Substitutions in a minibinder against ribosome-binding factor A

The site on ribosome-binding factor A from Mycoplasmatota posed a mixed chemical problem. Exposed hydrophobic side chains lay among charged residues and backbone polar groups, spread over helices, strands and loops. Covering hydrophobic surface is generally favorable, but any polar group buried along with it loses its water and needs a new partner.

The target sequence was: MNKIQLQKKEKELMLNLSRIINDQVYKLKDTLVTVRDLRLSPSLDQAIVYVTFLDHENVNLEKLNSVKGFLKTELSQILPWRKIPNLIFKIDEVAKSAERIDRILDEIKKAE

The starting design, a helical minibinder of 89 residues, was: MVKELFKEAYEALKKLPGIKNKKTRKKLRFLRDNIINMEQILEFIEEQAKKKKKKNPEKYEFEYENTPKNLEKQIKKIIKILKKIKKSQ

Computed backbone of the complex, before any changes:
Amino acid sequence: MNKIQLQKKEKELMLNLSRIINDQVYKLKDTLVTVRDLRLSPSLDQAIVYVTFLDHENVNLEKLNSVKGFLKTELSQILPWRKIPNLIFKIDEVAKSAERIDRILDEIKKAE
Amino acid sequence: MVKELFKEAYEALKKLPGIKNKKTRKKLRFLRDNIINMEQILEFIEEQAKKKKKKNPEKYEFEYENTPKNLEKQIKKIIKILKKIKKSQ
Repeated sequence: MNKIQLQKKEKELMLNLSRIINDQVYKLKDTLVTVRDLRLSPSLDQAIVYVTFLDHENVNLEKLNSVKGFLKTELSQILPWRKIPNLIFKIDEVAKSAERIDRILDEIKKAE
Repeated sequence: MVKELFKEAYEALKKLPGIKNKKTRKKLRFLRDNIINMEQILEFIEEQAKKKKKKNPEKYEFEYENTPKNLEKQIKKIIKILKKIKKSQ
């Protein structure tokens, strides 16, 4: 599989997974989750899913892991892929600088 | 409508002052990213709905009809959190 085909599959998987997680909030007891990034192995065996939470990261990661099987089953009903990868959830260690937050807020103001 | 709620959420972010508290800045980063992600989900399902409605209308209604309603609930929750953060400043 070439790089462009892999990136297309990564985006498709990321968006479908993000949708399912947001649709199934009741299973996560109203936990807000953001899927930040997804790295799909070319073999389709594994997907590393980088996530963030509003708070209580370790507790909420455990909740997300507890519904892994449900998420995989929902994905298998949507994606016409040969196989659905195993999901490996990791907390996204994004830069936390005040500069980054301020820049994003300024961009929202300008986009008005 | 869900699109009007996105506009309201972005306006609530615009009204926040420069915030120095590290934990609050982390929460704001998450909330902004979550709003953007939900907008991407909406755009994605609208594209998928066009394709699937063409091929299989019954399945489209079954899988995607609830997603905008669920997004509305989450965006309303985010708006409440943003307003609470503003009041505490």

All structures and changes in binding described here came from computation, not experiment. Each round was compared with the parent sequence, meaning the best design up to that point.

Round 1 tried F44V+N70R, in binder helices 2 and 3, and predicted binding was far weaker. Phe44 had rested against target Leu15 and Asn16, whereas the smaller valine reached only Leu15. Asn70 had hydrogen bonded to target Asp23, and arginine formed a salt bridge and a backbone hydrogen bond with that residue, but the binder shifted. The loss could not be assigned to either substitution alone.

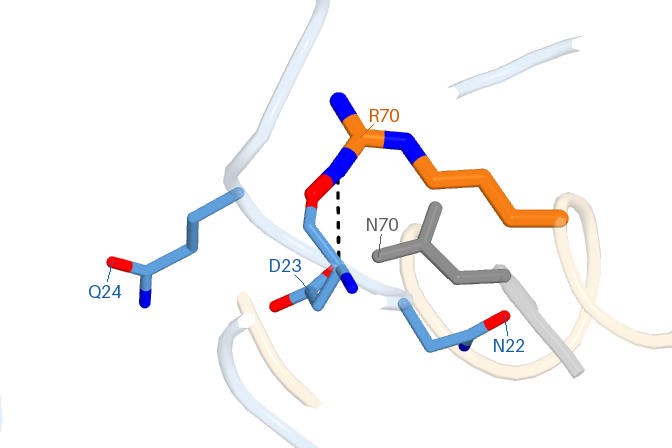
N70R near target Asn22, Asp23 and Gln24, with the old side chain in gray, the new one in orange and target residues in blue. Throughout, dashed lines are the polar contacts of just the one model drawn; a bond that most other predictions lack is treated as absent in the text.

In round 2, K77M in helix 3 came out far behind in the prediction. Methionine preserved the contact with target Leu32 but could not replace lysine's hydrogen bond to the backbone of target Asp30. Binder Thr67 and Asn70 also lost their hydrogen bonds to target Asp23, suggesting that the lysine helped position the whole helix.

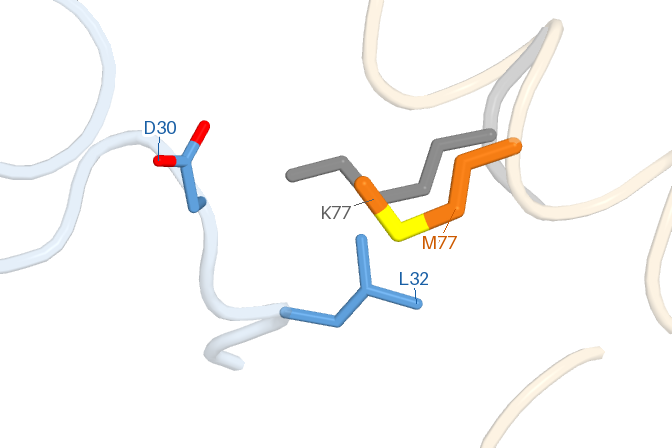
K77M beside target Asp30 and Leu32.

Round 3 combined D33N+Q74K and was predicted to bind far worse. Asp33 in helix 2 had formed a salt bridge with target Arg36, and Gln74 in helix 3 had lain against target Leu32. Removing a charge pair or putting a charge beside leucine could each have been costly, but the variant could not be placed reliably enough to tell.

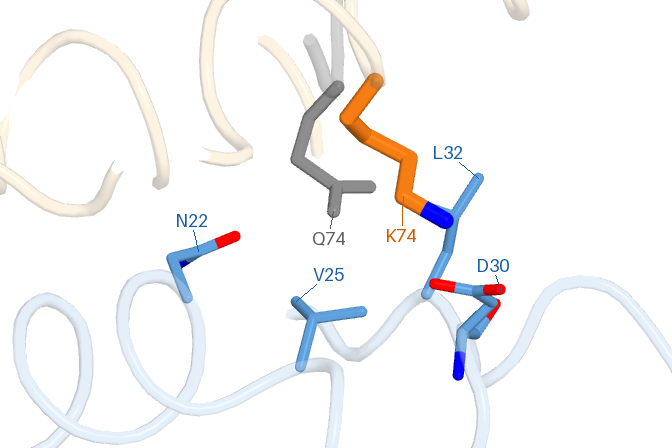
Q74K overlaid on the parent's pose, with target Asn22, Val25, Asp30 and Leu32.

T67I in helix 3, tried in round 4, was predicted to weaken binding. Threonine had touched target Arg19 and Asp23 and hydrogen bonded to the aspartate. Isoleucine only grazed Asp23, probably because it had no hydroxyl to offer the carboxylate.

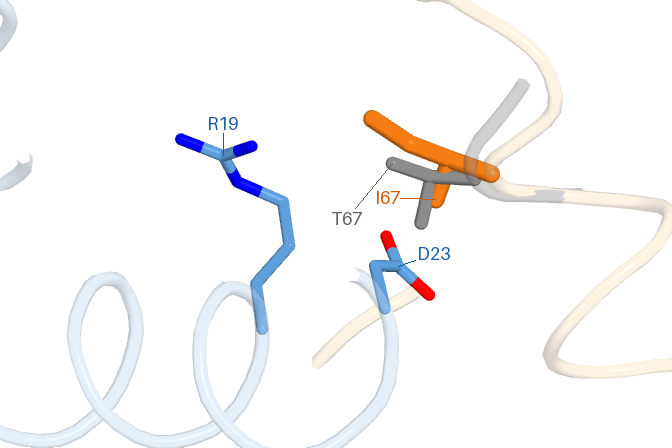
T67I beside target Arg19 and Asp23.

Round 5 made L31N in helix 2, which came out far behind in the prediction. Leu31 had nestled against target Leu54, and the variant had no dependable binding mode. A polar amide was presumably a poor partner for that hydrophobic surface.

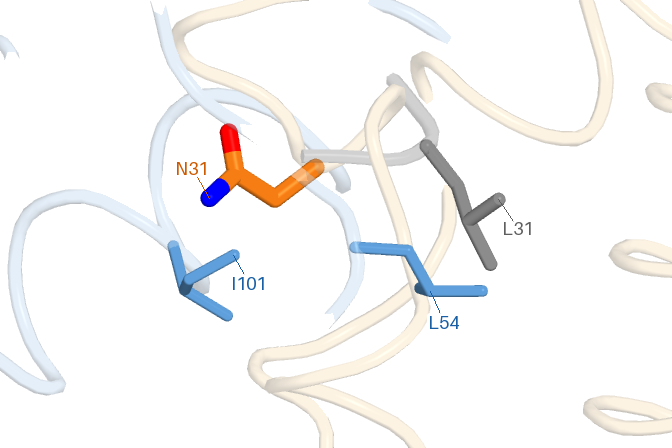
L31N overlaid on the parent's pose, with target Leu54 and Ile101.

With Q74L in round 6, predicted binding was far weaker. Leucine might have seemed a natural match for target Leu32, which Gln74 contacted, yet the binder's placement became uncertain. That contact did not explain the result, although the glutamine's amide may have mattered near target Asn22.

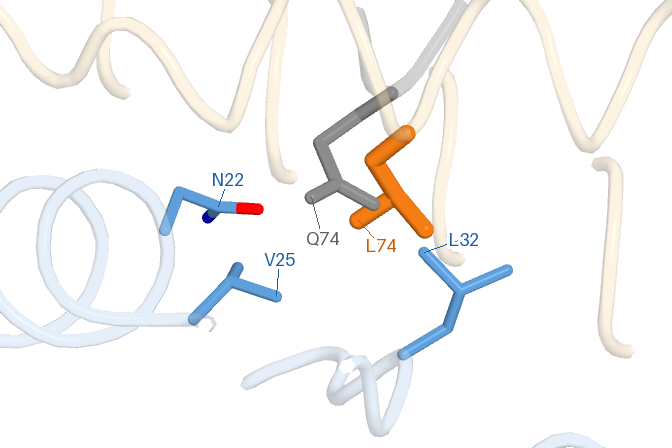
Q74L overlaid on the parent's pose, with target Asn22, Val25 and Leu32.

Round 7 paired K14D+N56D and left predicted binding about unchanged. Lys14 in helix 1 had touched target Ile108 and formed a salt bridge with Glu112, and aspartate kept neither interaction. Binder loop position 56 had no stable contact before or after. The salt bridge apparently contributed little, as is common for exposed ion pairs.

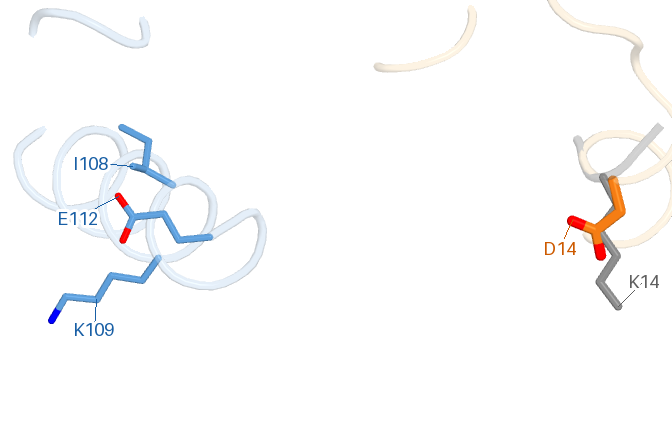
K14D near target Ile108, Lys109 and Glu112.

In round 8, R25I in helix 2 came out level in the prediction. Arginine's contact with target Ile101 gave way to glancing contacts with Glu99 and Ile104, while binder Gln74 gained a hydrogen bond to the backbone of target Asn22. These changes may have been minor or offset each other.

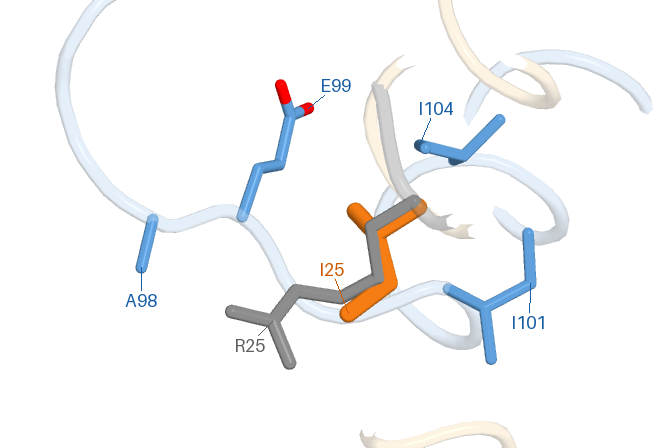
R25I among target Ala98, Glu99, Ile101 and Ile104.

I78L in helix 3 was predicted to bind about equally well in round 9. Both isomers sat against target Leu32, so the position of the branch seemed unimportant for this hydrophobic contact.

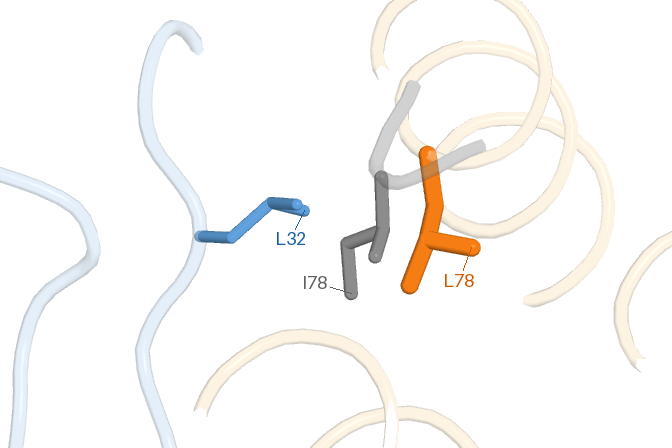
I78L beside target Leu32.

Round 10 introduced K27Y+N34L in helix 2 and was predicted to weaken binding greatly. Lys27 had leaned on target Leu54, while Asn34 had hydrogen bonded to target Thr34 and the backbone of Val33. No trustworthy complex emerged. Leucine's inability to bond to that strand was a plausible cause, though the tyrosine could also have contributed.

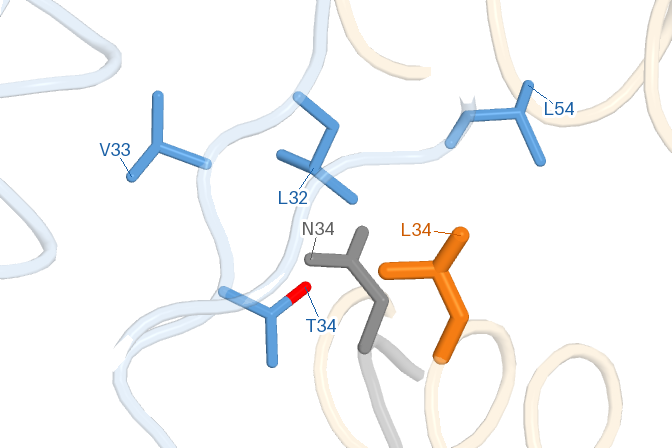
N34L overlaid on the parent's pose, with target Leu32, Val33, Thr34 and Leu54.

R32K in helix 2 made little difference to predicted binding in round 11. Lysine kept the charge but lost arginine's contact with target Ile104, which therefore looked dispensable. The starting design was still the parent sequence.

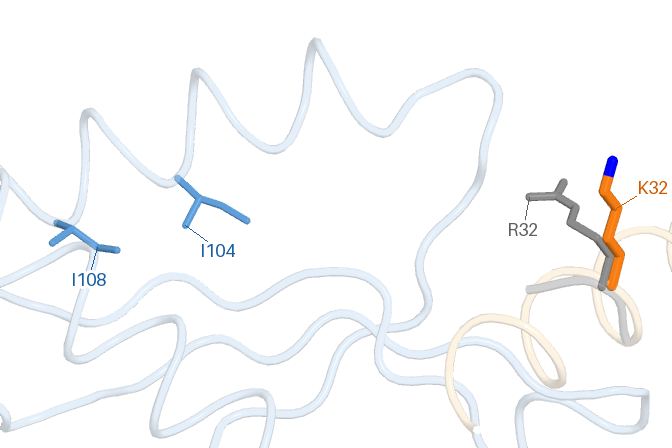
R32K near target Ile104 and Ile108.

Round 12 tried N37M in helix 2, and predicted binding was stronger. Asparagine had touched only target Thr34, while methionine also reached Val35 on the same strand and Ser18 on the neighboring helix. The longer, flexible side chain probably filled the space between them better. This variant became the parent sequence.

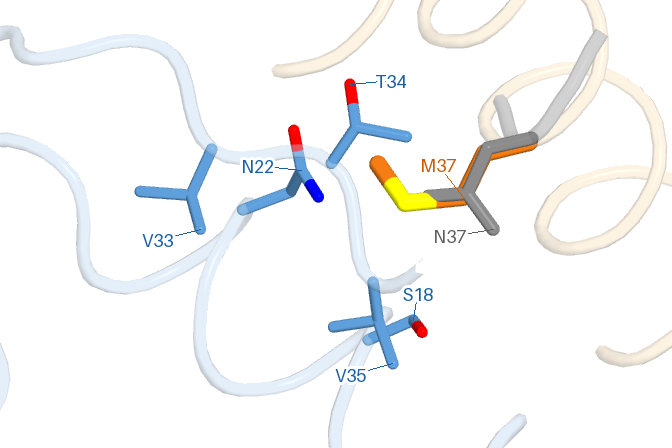
N37M among target Ser18, Asn22, Val33, Thr34 and Val35.

In round 13, R29Y+E63I came out ahead in the prediction. Arg29 in helix 2 had touched target Ile101 and sat near the like charge of Arg100, whereas tyrosine lay against Ile104. In helix 3, Glu63 had lacked a stable contact, but isoleucine met target Arg19, perhaps along its hydrocarbon stem. Binder Tyr60 also gained contact with target Ile78, and binder Lys77 left target Leu32. Both substitutions were carried forward, though this round could not separate their effects.

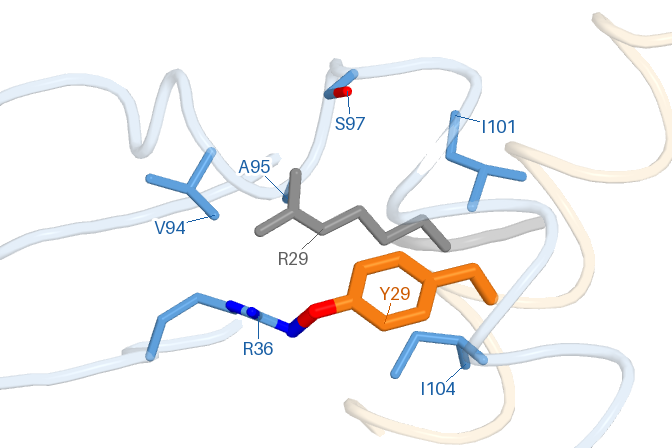
R29Y with target Arg36, Ser97, Ile101 and Ile104 among the surrounding residues.

Round 14 made M37Q+M38L in helix 2, with predicted binding about the same. Gln37 stayed against target Ser18 and Thr34 and hydrogen bonded to Ser18 and the backbone of Val35. Leu38 just brushed target Asn22, where methionine had made no lasting contact. Reach at position 37 thus seemed to matter more than hydrophobicity. Neither substitution was kept.

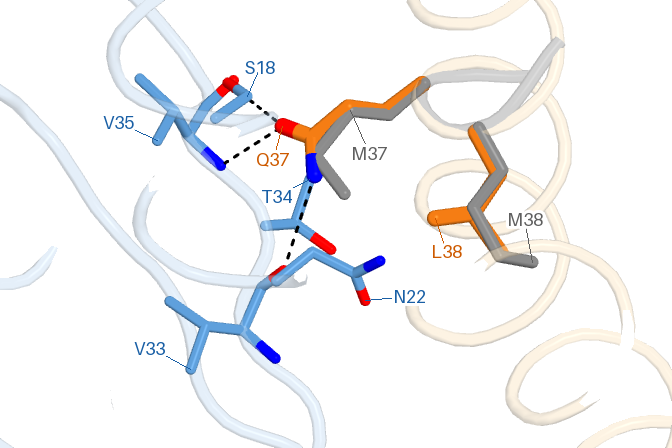
M37Q+M38L near target Ser18, Asn22, Val33, Thr34 and Val35.

The reversion Y29R in round 15 came out even in the prediction. The tyrosine's contact with target Ile104 disappeared, and arginine found no steady partner. Since Ile63 remained, this pointed to E63I as the likelier source of the gain in round 13. The parent sequence retained Tyr29.

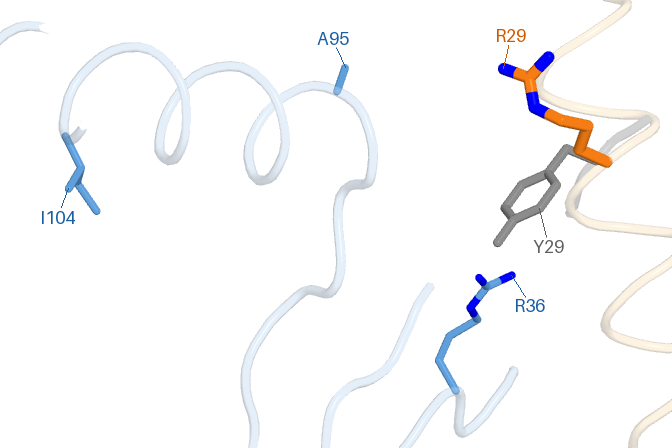
Y29R near target Arg36, Ala95 and Ile104.

Round 16 combined N56V+T67K and was predicted to bind far worse. Asn56 in the binder loop had only skimmed target Gln77, whereas Thr67 had fitted against target Arg19 and hydrogen bonded to Asp23. The variant had no reliable placement. Given round 4, I would suspect the lost threonine, perhaps compounded by a long cation beside Arg19, but T67K was not tested alone.

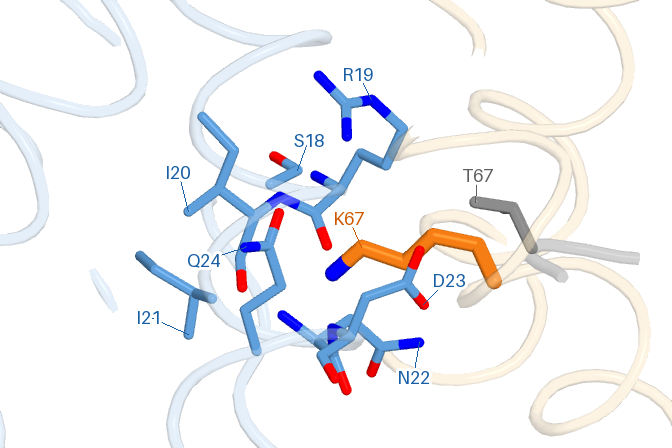
T67K overlaid on the parent's pose, with target residues Ser18 through Gln24.

In round 17, F44M in helix 2 left predicted binding essentially unchanged and was not adopted. Methionine covered target Leu15 and Asn16 as phenylalanine had, so the aromatic ring appeared unnecessary. Elsewhere, binder Gln40 gained contact with target Leu15, and binder Lys55 lost contact with target Ile78.

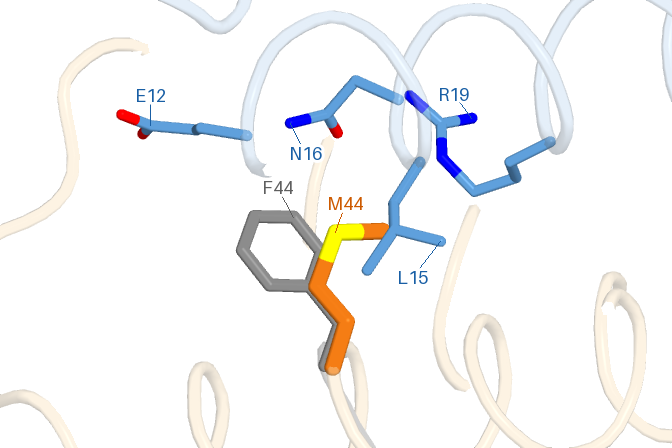
F44M near target Glu12, Leu15, Asn16 and Arg19.

The best design overall came from round 13. It carried R29Y+N37M+E63I and was predicted to bind far better than the start, with a confidently modelled interface.

Its sequence was: MVKELFKEAYEALKKLPGIKNKKTRKKLYFLRDNIIMMEQILEFIEEQAKKKKKKNPEKYEFIYENTPKNLEKQIKKIIKILKKIKKSQ

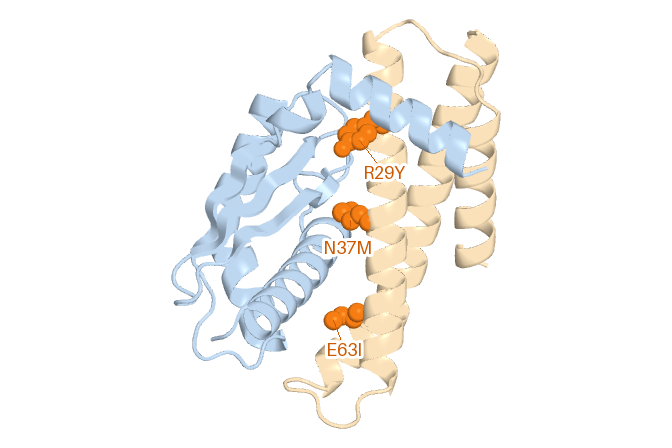
The final complex, with the target in pale blue, the binder in pale orange and the side chains changed by R29Y+N37M+E63I as orange spheres.

For this target, the predictions favored an interface carried by binder helices 2 and 3. On helix 2, that meant hydrophobic Phe30 and Leu31 near target Leu54, although Phe30 was never varied. It also meant a long side chain at position 37, methionine or glutamine, spanning target Ser18 and the Thr34 strand, and phenylalanine or methionine at 44 over target Leu15 and Asn16. On helix 3, the favored residues were an aliphatic one at 78 against target Leu32 and, by inference, isoleucine at 63 against target Arg19.

The predictions also favored keeping the binder's polar anchors: Thr67 at target Asp23, Gln74 near target Asn22, and Lys77, which initially bonded to the target backbone. Binder Asp33, Asn34 and Asn70 looked worth preserving too, on the weaker evidence of paired substitutions. Binder positions 14, 25, 29 and 32, facing the target's C-terminal end, tolerated the changes tried. The substitutions to avoid were those that made a polar anchor hydrophobic or put a polar group in place of Leu31.